# Designing a minibinder against a bacterial IPExxxVDY family protein

An exposed β-strand poses a mixed chemical problem. Its backbone needs hydrogen-bond partners in the proper register, while the side chains around it may call for either nonpolar cover or polar company. The site on this target, a bacterial IPExxxVDY family protein, combined such a strand with a hydrophobic patch of helix and several charged loops.

Target sequence: MELDYIANINGHDENLVRLYNFNKAEAIKFRNLLKETIIEKRQKLDLSEVDFIEPRNCNLIFGLFKSDEGILTKDNETFFCILTLSGFETMLKLIAPFCEKETRSYQYLYDIDNPTDLLFCPSATSYEE

Starting minibinder, 78 residues: MIIVMMVPKDKESFKKLHLFKKYAKEIIKELEEYGIKDYLNVSFELVNGKLILREIYSEKLDKEEIKKLLEKIVKKIQ

Predicted structure:
């Protein structure tokens, strides 16, 4: 499973943090890690500490908050995905199809009006100009 | 819960992410307004600006009825 950041992905000022290049087994590992850390333990999850996740050009930290903020950053290098408990529970439901079978489809992991989106995409397809 | 997913084709799919996001929201809204309450997972591909239904997964819902409903929704939003 790889992690990257792509600025201005489609010429519409949309930025993308992406979790990509993974199979069903890695989706299950990620879902279990997210559930255990955020939902059960109520702790932040720093993806730089996760052995099956390869950061390419950024880091991502998941954190609980009182409101759904989405992805925040000050430097475009370290990103914080800040959601409520309910927001993370919804994220787990959006991940579930990837844990049930191998799929080529992609899914946004939250729906917040934020210039940066979080994409969950099994494909190894790289965005290259 | 209604899940709408998009099938990537290549770098062209990434150029159209904003359209997938927009259409996914509209499809979910239409399905909720129709009264779909059971689990439904559907996937689409965007081909030449048109939504093409690729897959329907549901344990309880009739796939043929859902296919017909989705065809009406796609025609309405496009």
């Amino acid at each position: 499973m790889e992690l990257d950041y792509i600025a201005n992905i489609n010429g519409h000022d949309e930025n993308l943090v992406r979790l990509y290049n993974f199979n069903k087994a890695e989706a299950i590992k990620f879902r279990n890690l997210l559930k255990e850390t955020i939902i059960e333990k109520r702790q932040k999850l720093d993806l730089s500490e996760v052995d099956f996740i390869e950061p390419r050009n950024c880091n991502l930290i998941f954190g609980l908050f009182k409101s759904d903020e989405g992805i925040l950053t000050k430097d475009n290098e370290t990103f914080f995905c800040i959601l409520t408990l309910s927001g993370f529970e919804t994220m787990l439901k959006l991940i579930a199809p990837f844990c049930e079978k191998e799929t080529r489809s992609y899914q946004y992991l939250y729906d917040i009006d934020n210039p940066t989106d979080l994409l969950f995409c099994p494909s190894a397809t790289s965005y290259e100009e | 819960m209604i899940i709408v997913m998009m099938v990537p084709k290549d770098k062209e799919s990434f150029k159209k992410l904003h359209l997938f996001k927009k259409y996914a929201k509209e499809i979910i809204k239409e399905l909720e307004e129709y009264g779909i309450k059971d689990y439904l997972n559907v996937s689409f591909e965007l081909v030449n600006g048109k939504l093409i239904l690729r897959e329907i997964y549901s344990e309880k819902l009739d796939k043929e009825e859902i296919k017909k409903l989705l065809e009406k929704i796609v025609k309405k939003i496009q």

All structures and outcomes here were computed, and none was measured.

In the starting model, the binder's first strand ran beside target S105, Y106 and Q107, and its first helix reached toward target I9, Y108 and D117. Each trial made one edit to the reference, meaning the best design so far, and only improvements were carried forward.

## Trial 1: F14V

Binder F14, in the first helix, rested against target I9, R18 and Y127. After F14V, the predicted interface was less stable, and the edit was dropped. The variant could not be placed reliably on the target, so its contacts were unknown. Valine was probably too short to span the surface that the ring had covered.

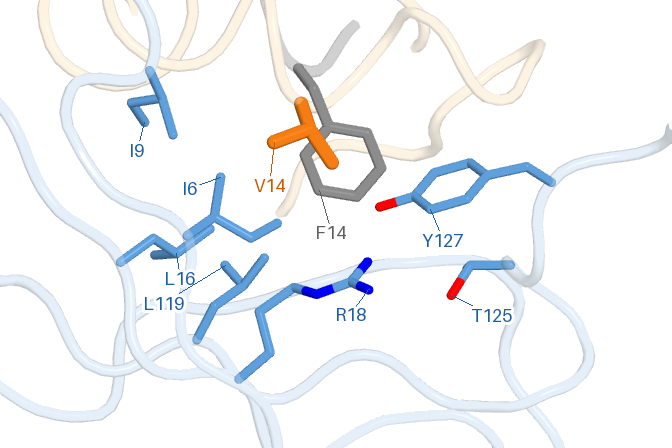
F14V, with the old side chain in gray, the new one in orange, and target residues including I9, R18 and Y127 in blue. The close-ups each come from a single predicted structure, whose polar contacts are dashed; the text follows the consensus of the predictions, so the two can differ.

## Trial 2: V7L

V7L lengthened a residue in the binder's first strand that only grazed target S105. According to the prediction, it made the binder no better or worse at holding the target, so valine stayed. Leucine lay against target R104 and S105, but covering these polar residues with hydrocarbon may have offered little reward.

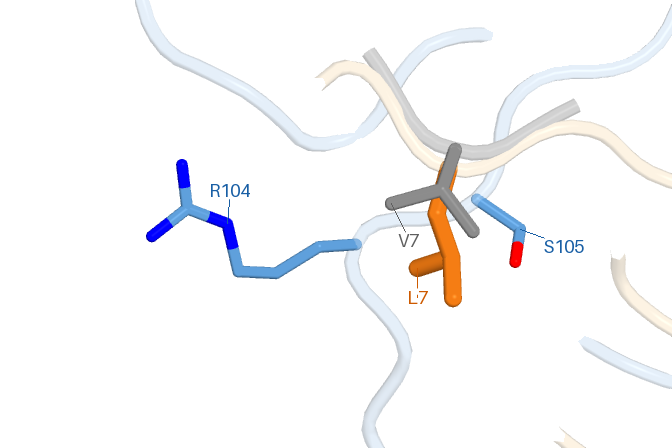
V7L beside target R104 and S105.

## Trial 3: H18T

Binder H18, in the first helix, made glancing contact with target loop residues N10, H12 and E14. In the model, H18T seemed to help binding, and it entered the reference.

Threonine formed a hydrogen bond to target E14. Elsewhere, binder F14, K21 and N41 gained packing against target C121, D117 and P97, respectively. The short side chain probably presented its hydroxyl to the carboxylate at a distance and angle that the histidine ring had not managed.

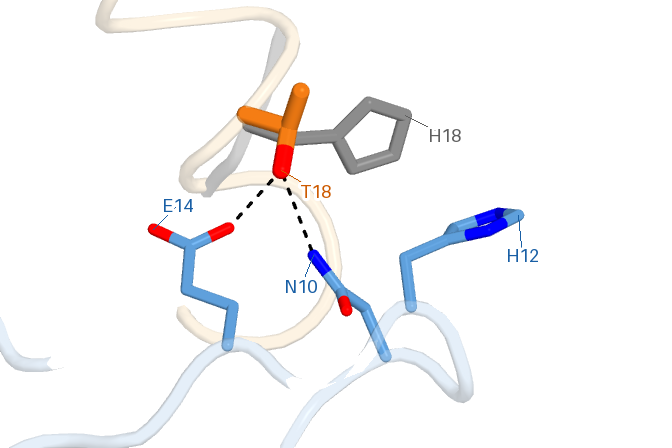
H18T with target N10, H12 and E14.

## Trial 4: F20Q

F20Q put an amide in place of a ring on the binder's first helix that leaned on target Y106 and Y108. With this edit, the complex was expected to form less readily, and the reference kept phenylalanine.

Glutamine touched target Y106 and hydrogen-bonded to it but did not reach Y108. Among other shifts, binder F14 left target Y106 and C121 for Y127. In this setting, the new polar contact apparently failed to repay the lost packing.

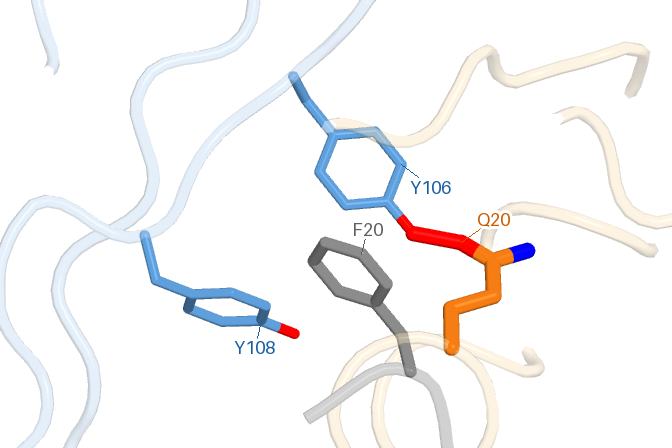
F20Q beside target Y106 and Y108.

## Trial 5: S43T

Binder S43, in the second strand, hydrogen-bonded to target S105. S43T kept the hydroxyl and added a methyl group. Predicted binding worsened, and serine was retained. No trustworthy arrangement of the complex emerged, though branching at the β-carbon could have made the hydroxyl harder to aim.

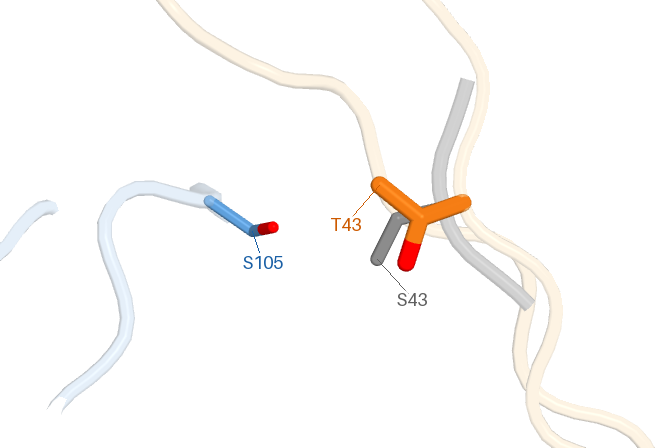
S43T next to target S105.

## Trial 6: M6Q

Binder M6, in the first strand, paired its backbone with that of target Y106 and also lay against that residue. After M6Q, the modelled interface was far less stable, and the edit was discarded. The binder's position became too uncertain to read contacts from. Since glutamine is close to methionine in length, its polarity was a likelier cause than its size.

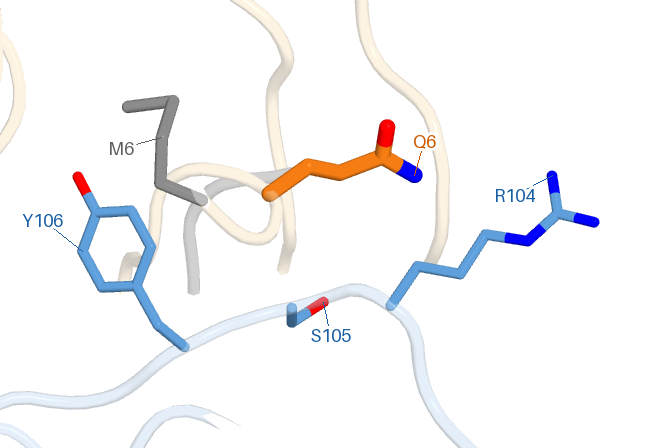
M6Q alongside target R104, S105 and Y106.

## Trial 7: N41Y

N41Y introduced an aromatic ring into the binder's second strand, where asparagine touched target P97. The prediction made this binder much worse at holding the target, so asparagine stayed. There was no dependable model of the new contacts. One possibility was that tyrosine needed more room than the target helix allowed.

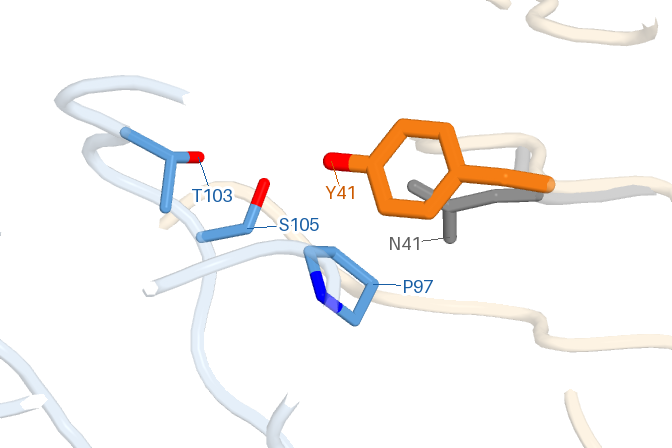
N41Y near target P97, T103 and S105.

## Trial 8: M5W

Binder M5, in the first strand, nestled among target P97, F98, S105 and Q107, between helix and strand. M5W seemed to hurt computed binding severely and was rejected. The variant settled into no convincing position. A rigid indole probably could not fit a recess to which flexible methionine had adapted.

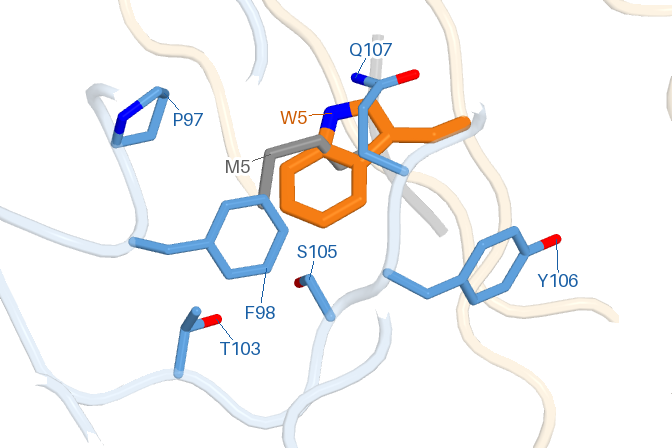
M5W among target residues including P97, F98, S105 and Q107.

## Trial 9: P8M

Binder P8, in the loop after the first strand, touched target R104 and Y106, and its backbone hydrogen-bonded to R104. With P8M, the complex was predicted to form far more readily. The reference now carried H18T and P8M.

Methionine made a backbone-to-backbone hydrogen bond with target R104 and stretched across Y106, C121 and S123 to T125. Binder F14 also changed partners, leaving target Y106, L119 and C121 for Y127 and a backbone hydrogen bond to N10. Unlike proline, methionine has a backbone NH and a long reach, so it plausibly both extended the strand pairing and covered more surface.

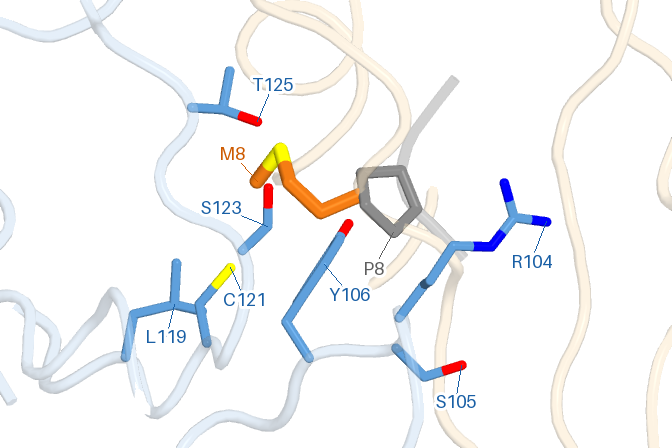
P8M with target residues including R104, Y106, C121, S123 and T125.

## Trial 10: M5Q

M5Q placed a polar side chain of similar length where binder M5 met target P97, F98, S105 and Q107. Predicted binding worsened sharply, and methionine remained.

Glutamine kept only the contact with target S105. Binder V4 and S43 lost their hydrogen bonds to the target strand, and binder N41 parted from target P97. Taken with M5W, this suggested that the recess required a side chain both nonpolar and slender.

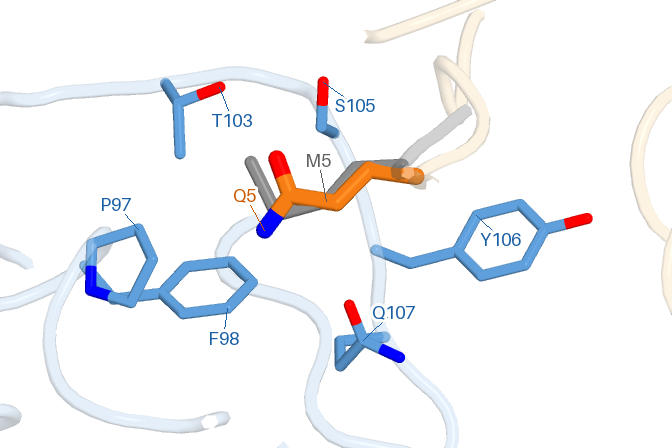
M5Q among target residues including P97, F98, S105 and Q107.

## Trial 11: S43T

S43T was applied again, now alongside P8M, with binder S43 still hydrogen-bonded to target S105. The computed interface was less stable, and the reference did not change. Threonine merely brushed target S105, while binder M5 lost touch with target Q107 and binder N41 with target P97. The extra methyl group probably disturbed both the hydroxyl's geometry and its neighbours.

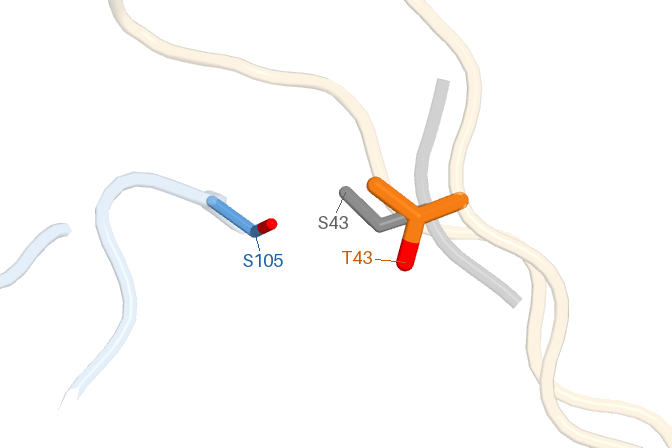
S43T beside target S105.

## Trial 12: F20Q

F20Q was also repeated, in a reference where binder F20 touched only target Y106. According to the prediction, it made the binder better at holding the target, and it joined H18T and P8M.

Glutamine kept the contact with target Y106 and added a hydrogen bond to it. Binder K11 gained a hydrogen bond to the backbone of target E128, and binder E55 one to target T103, although binder M8 let go of target T125. Only P8M distinguished this background from that of trial 4. With no contact to target Y108 left to lose, giving up the ring may have cost less.

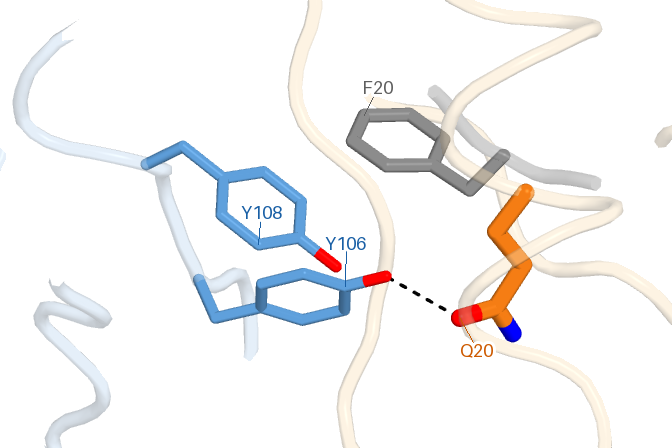
F20Q with target Y106 and Y108.

## Trial 13: M6I

M6I put a branched hydrophobic residue where binder M6 paired with and rested on target Y106. In the calculation, it seemed to hurt binding greatly and was not kept.

Isoleucine preserved both interactions, so the local contacts did not explain the result. Farther away, binder N41 lost a hydrogen bond to target K101, and binder E55 traded target T103 for a salt bridge with K101. Hydrophobicity alone was apparently insufficient at this position.

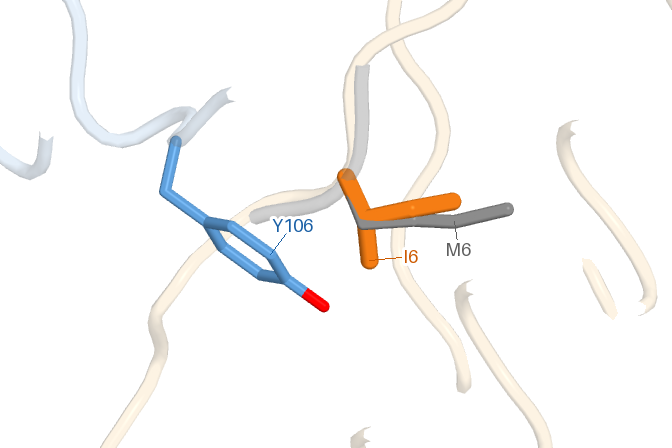
M6I against target Y106.

## Trial 14: L17V

Binder L17, in the first helix, also lay against target Y106. With L17V, the complex was expected to form much less readily, so leucine stayed.

Valine made a backbone hydrogen bond to target Y108 but no longer reached Y106. Binder F14 and N41 also lost their hydrogen bonds to target N10 and K101, respectively. The shorter side chain probably left a gap, and valine's weaker preference for helices may have added to the cost.

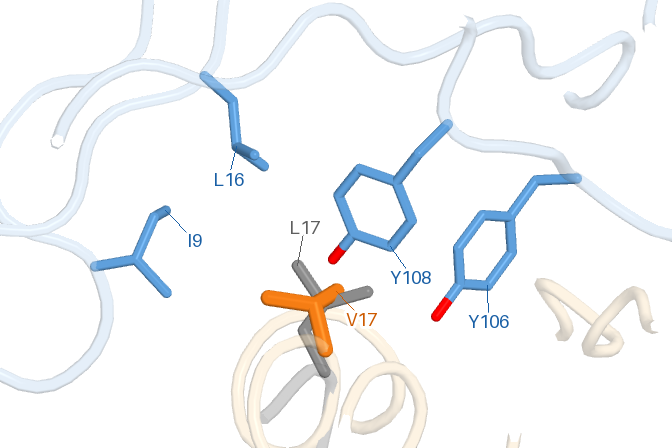
L17V with target I9, L16, Y106 and Y108.

## Trial 15: M8A

M8A trimmed the binder loop residue that paired with the backbone of target R104 and covered Y106, C121 and S123. Modelled binding worsened, and the edit was set aside.

Alanine retained the backbone bond and the contact with target Y106 but fell short of C121 and S123, and some hydrogen bonds elsewhere disappeared. This implied that methionine's side chain contributed something beyond the backbone pairing.

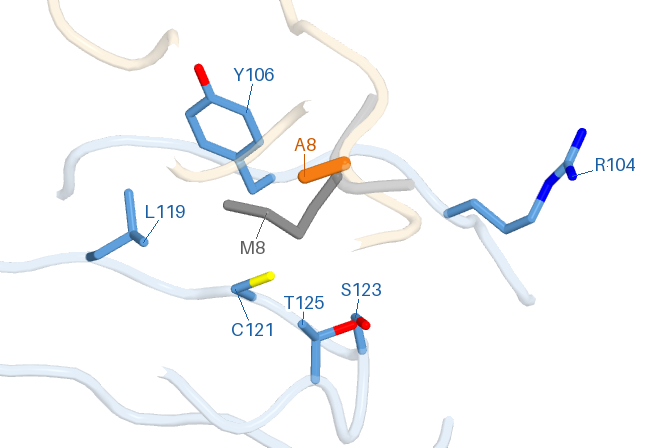
M8A near target residues including R104, Y106, C121 and S123.

## Trial 16: M8L

M8L offered a side chain of similar bulk to the surface under binder M8, formed by target Y106, C121 and S123. The predicted interface was less stable, and the reference kept methionine.

Leucine preserved the backbone bond to target R104 and reached Y106 and C121, but missed S123. Binder N41 also lost its bond to target K101. The length of an unbranched chain appeared to matter more than volume.

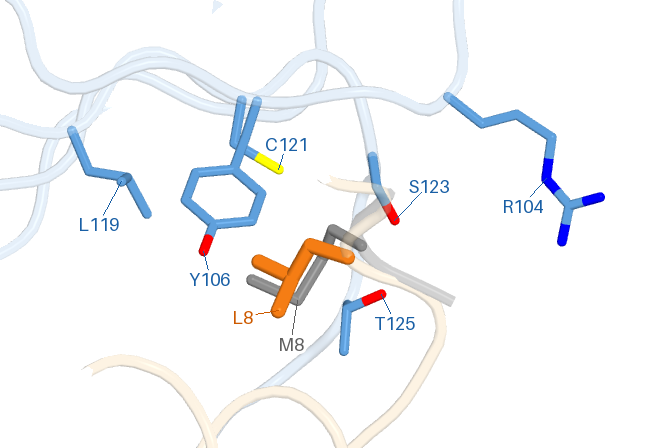
M8L with target residues including R104, Y106, C121 and S123.

## Trial 17: M6E

M6E introduced a negative charge where binder M6 met the backbone and surface of target Y106. By the prediction, the binder became far worse at holding the target, and the edit was dropped.

Glutamate kept both interactions, while binder V7 lost contact with target R104 and binder K11 its bond to target E128. Partly burying a carboxylate was a plausible penalty, one that the contacts alone would not reveal.

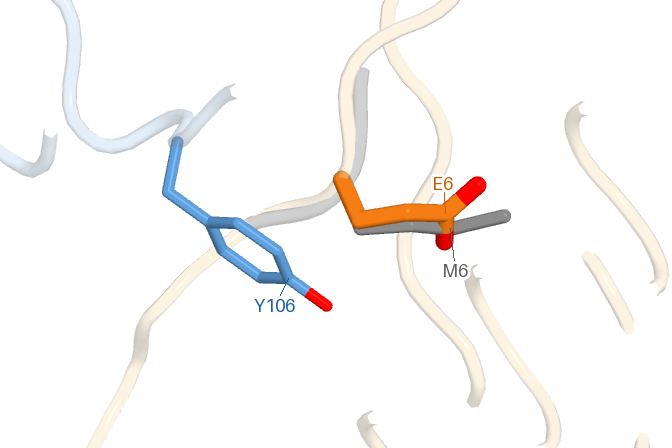
M6E against target Y106.

## Trial 18: E55T

Binder E55, in the third strand, hydrogen-bonded to target T103 and S105. E55T seemed neutral for predicted binding and was not adopted.

Threonine found no lasting partner on the target. Binder M5, N41 and S43 also lost contacts, while binder K15 gained a backbone hydrogen bond to target N10. The glutamate's bonds may have been worth little more than the bonds to water that could replace them.

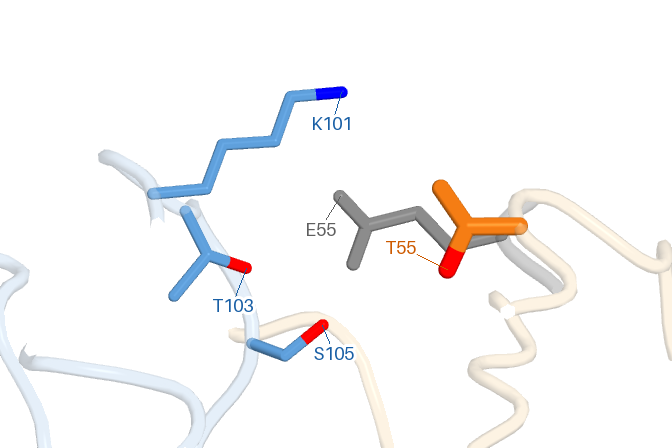
E55T near target K101, T103 and S105.

## Trial 19: K25N

K25N removed a charge from the binder's first helix, where lysine formed a salt bridge with target D111. Computed binding held steady, and the reference was unchanged.

Asparagine made no persistent target contact. Binder Y39 and Y57 picked up contacts with target E100, and binder K11 lost its bond to target E128. Either the salt bridge contributed little or the new contacts offset its loss.

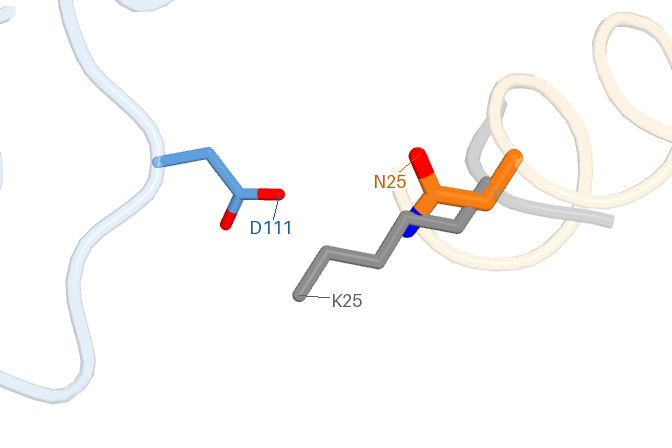
K25N beside target D111.

## The final design

The best design carried H18T, P8M and F20Q. It was predicted to bind far better than the starting design, and its interface was modelled with confidence.

Final sequence: MIIVMMVMKDKESFKKLTLQKKYAKEIIKELEEYGIKDYLNVSFELVNGKLILREIYSEKLDKEEIKKLLEKIVKKIQ

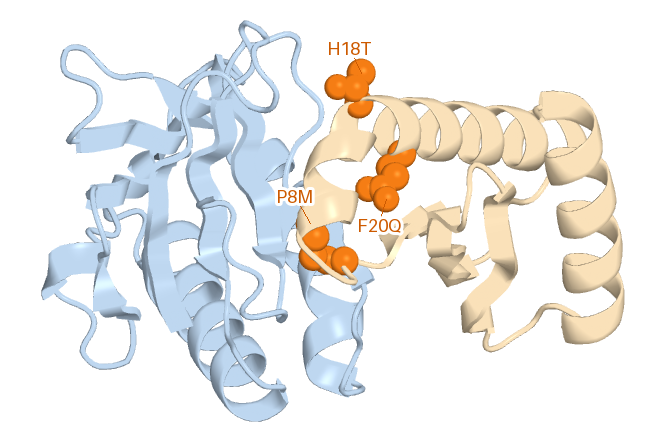
The whole final complex, with the target in pale blue, the binder in pale orange, and the side chains changed by H18T, P8M and F20Q as orange spheres.

## What the predictions favored

The predictions favored a binder strand paired with the target from R104 to Q107 and equipped with long, flexible, nonpolar side chains. Binder M5 filled the recess by target P97 and F98, and binder M6 lay on target Y106. In the following loop, binder M8 continued the backbone pairing and reached target C121 and S123, outperforming proline, alanine and leucine.

On the binder's helix, the preference was for substantial hydrophobic residues at F14 and L17, and for a small hydrogen-bond donor, T18, facing target E14. Binder Q20 suited target Y106 only once M8 was present, so an edit's value could depend on its background. In the binder's second strand, compact N41 and S43 fared better than the larger residues tried. Binder positions 7, 25 and 55 each tolerated the one substitution tested.

The changes to avoid, according to the predictions, were bulk or polarity at binder position 5, polarity, charge or β-branching at 6, shortening to valine at 14 or 17, a large ring at 41, and an added methyl group at 43.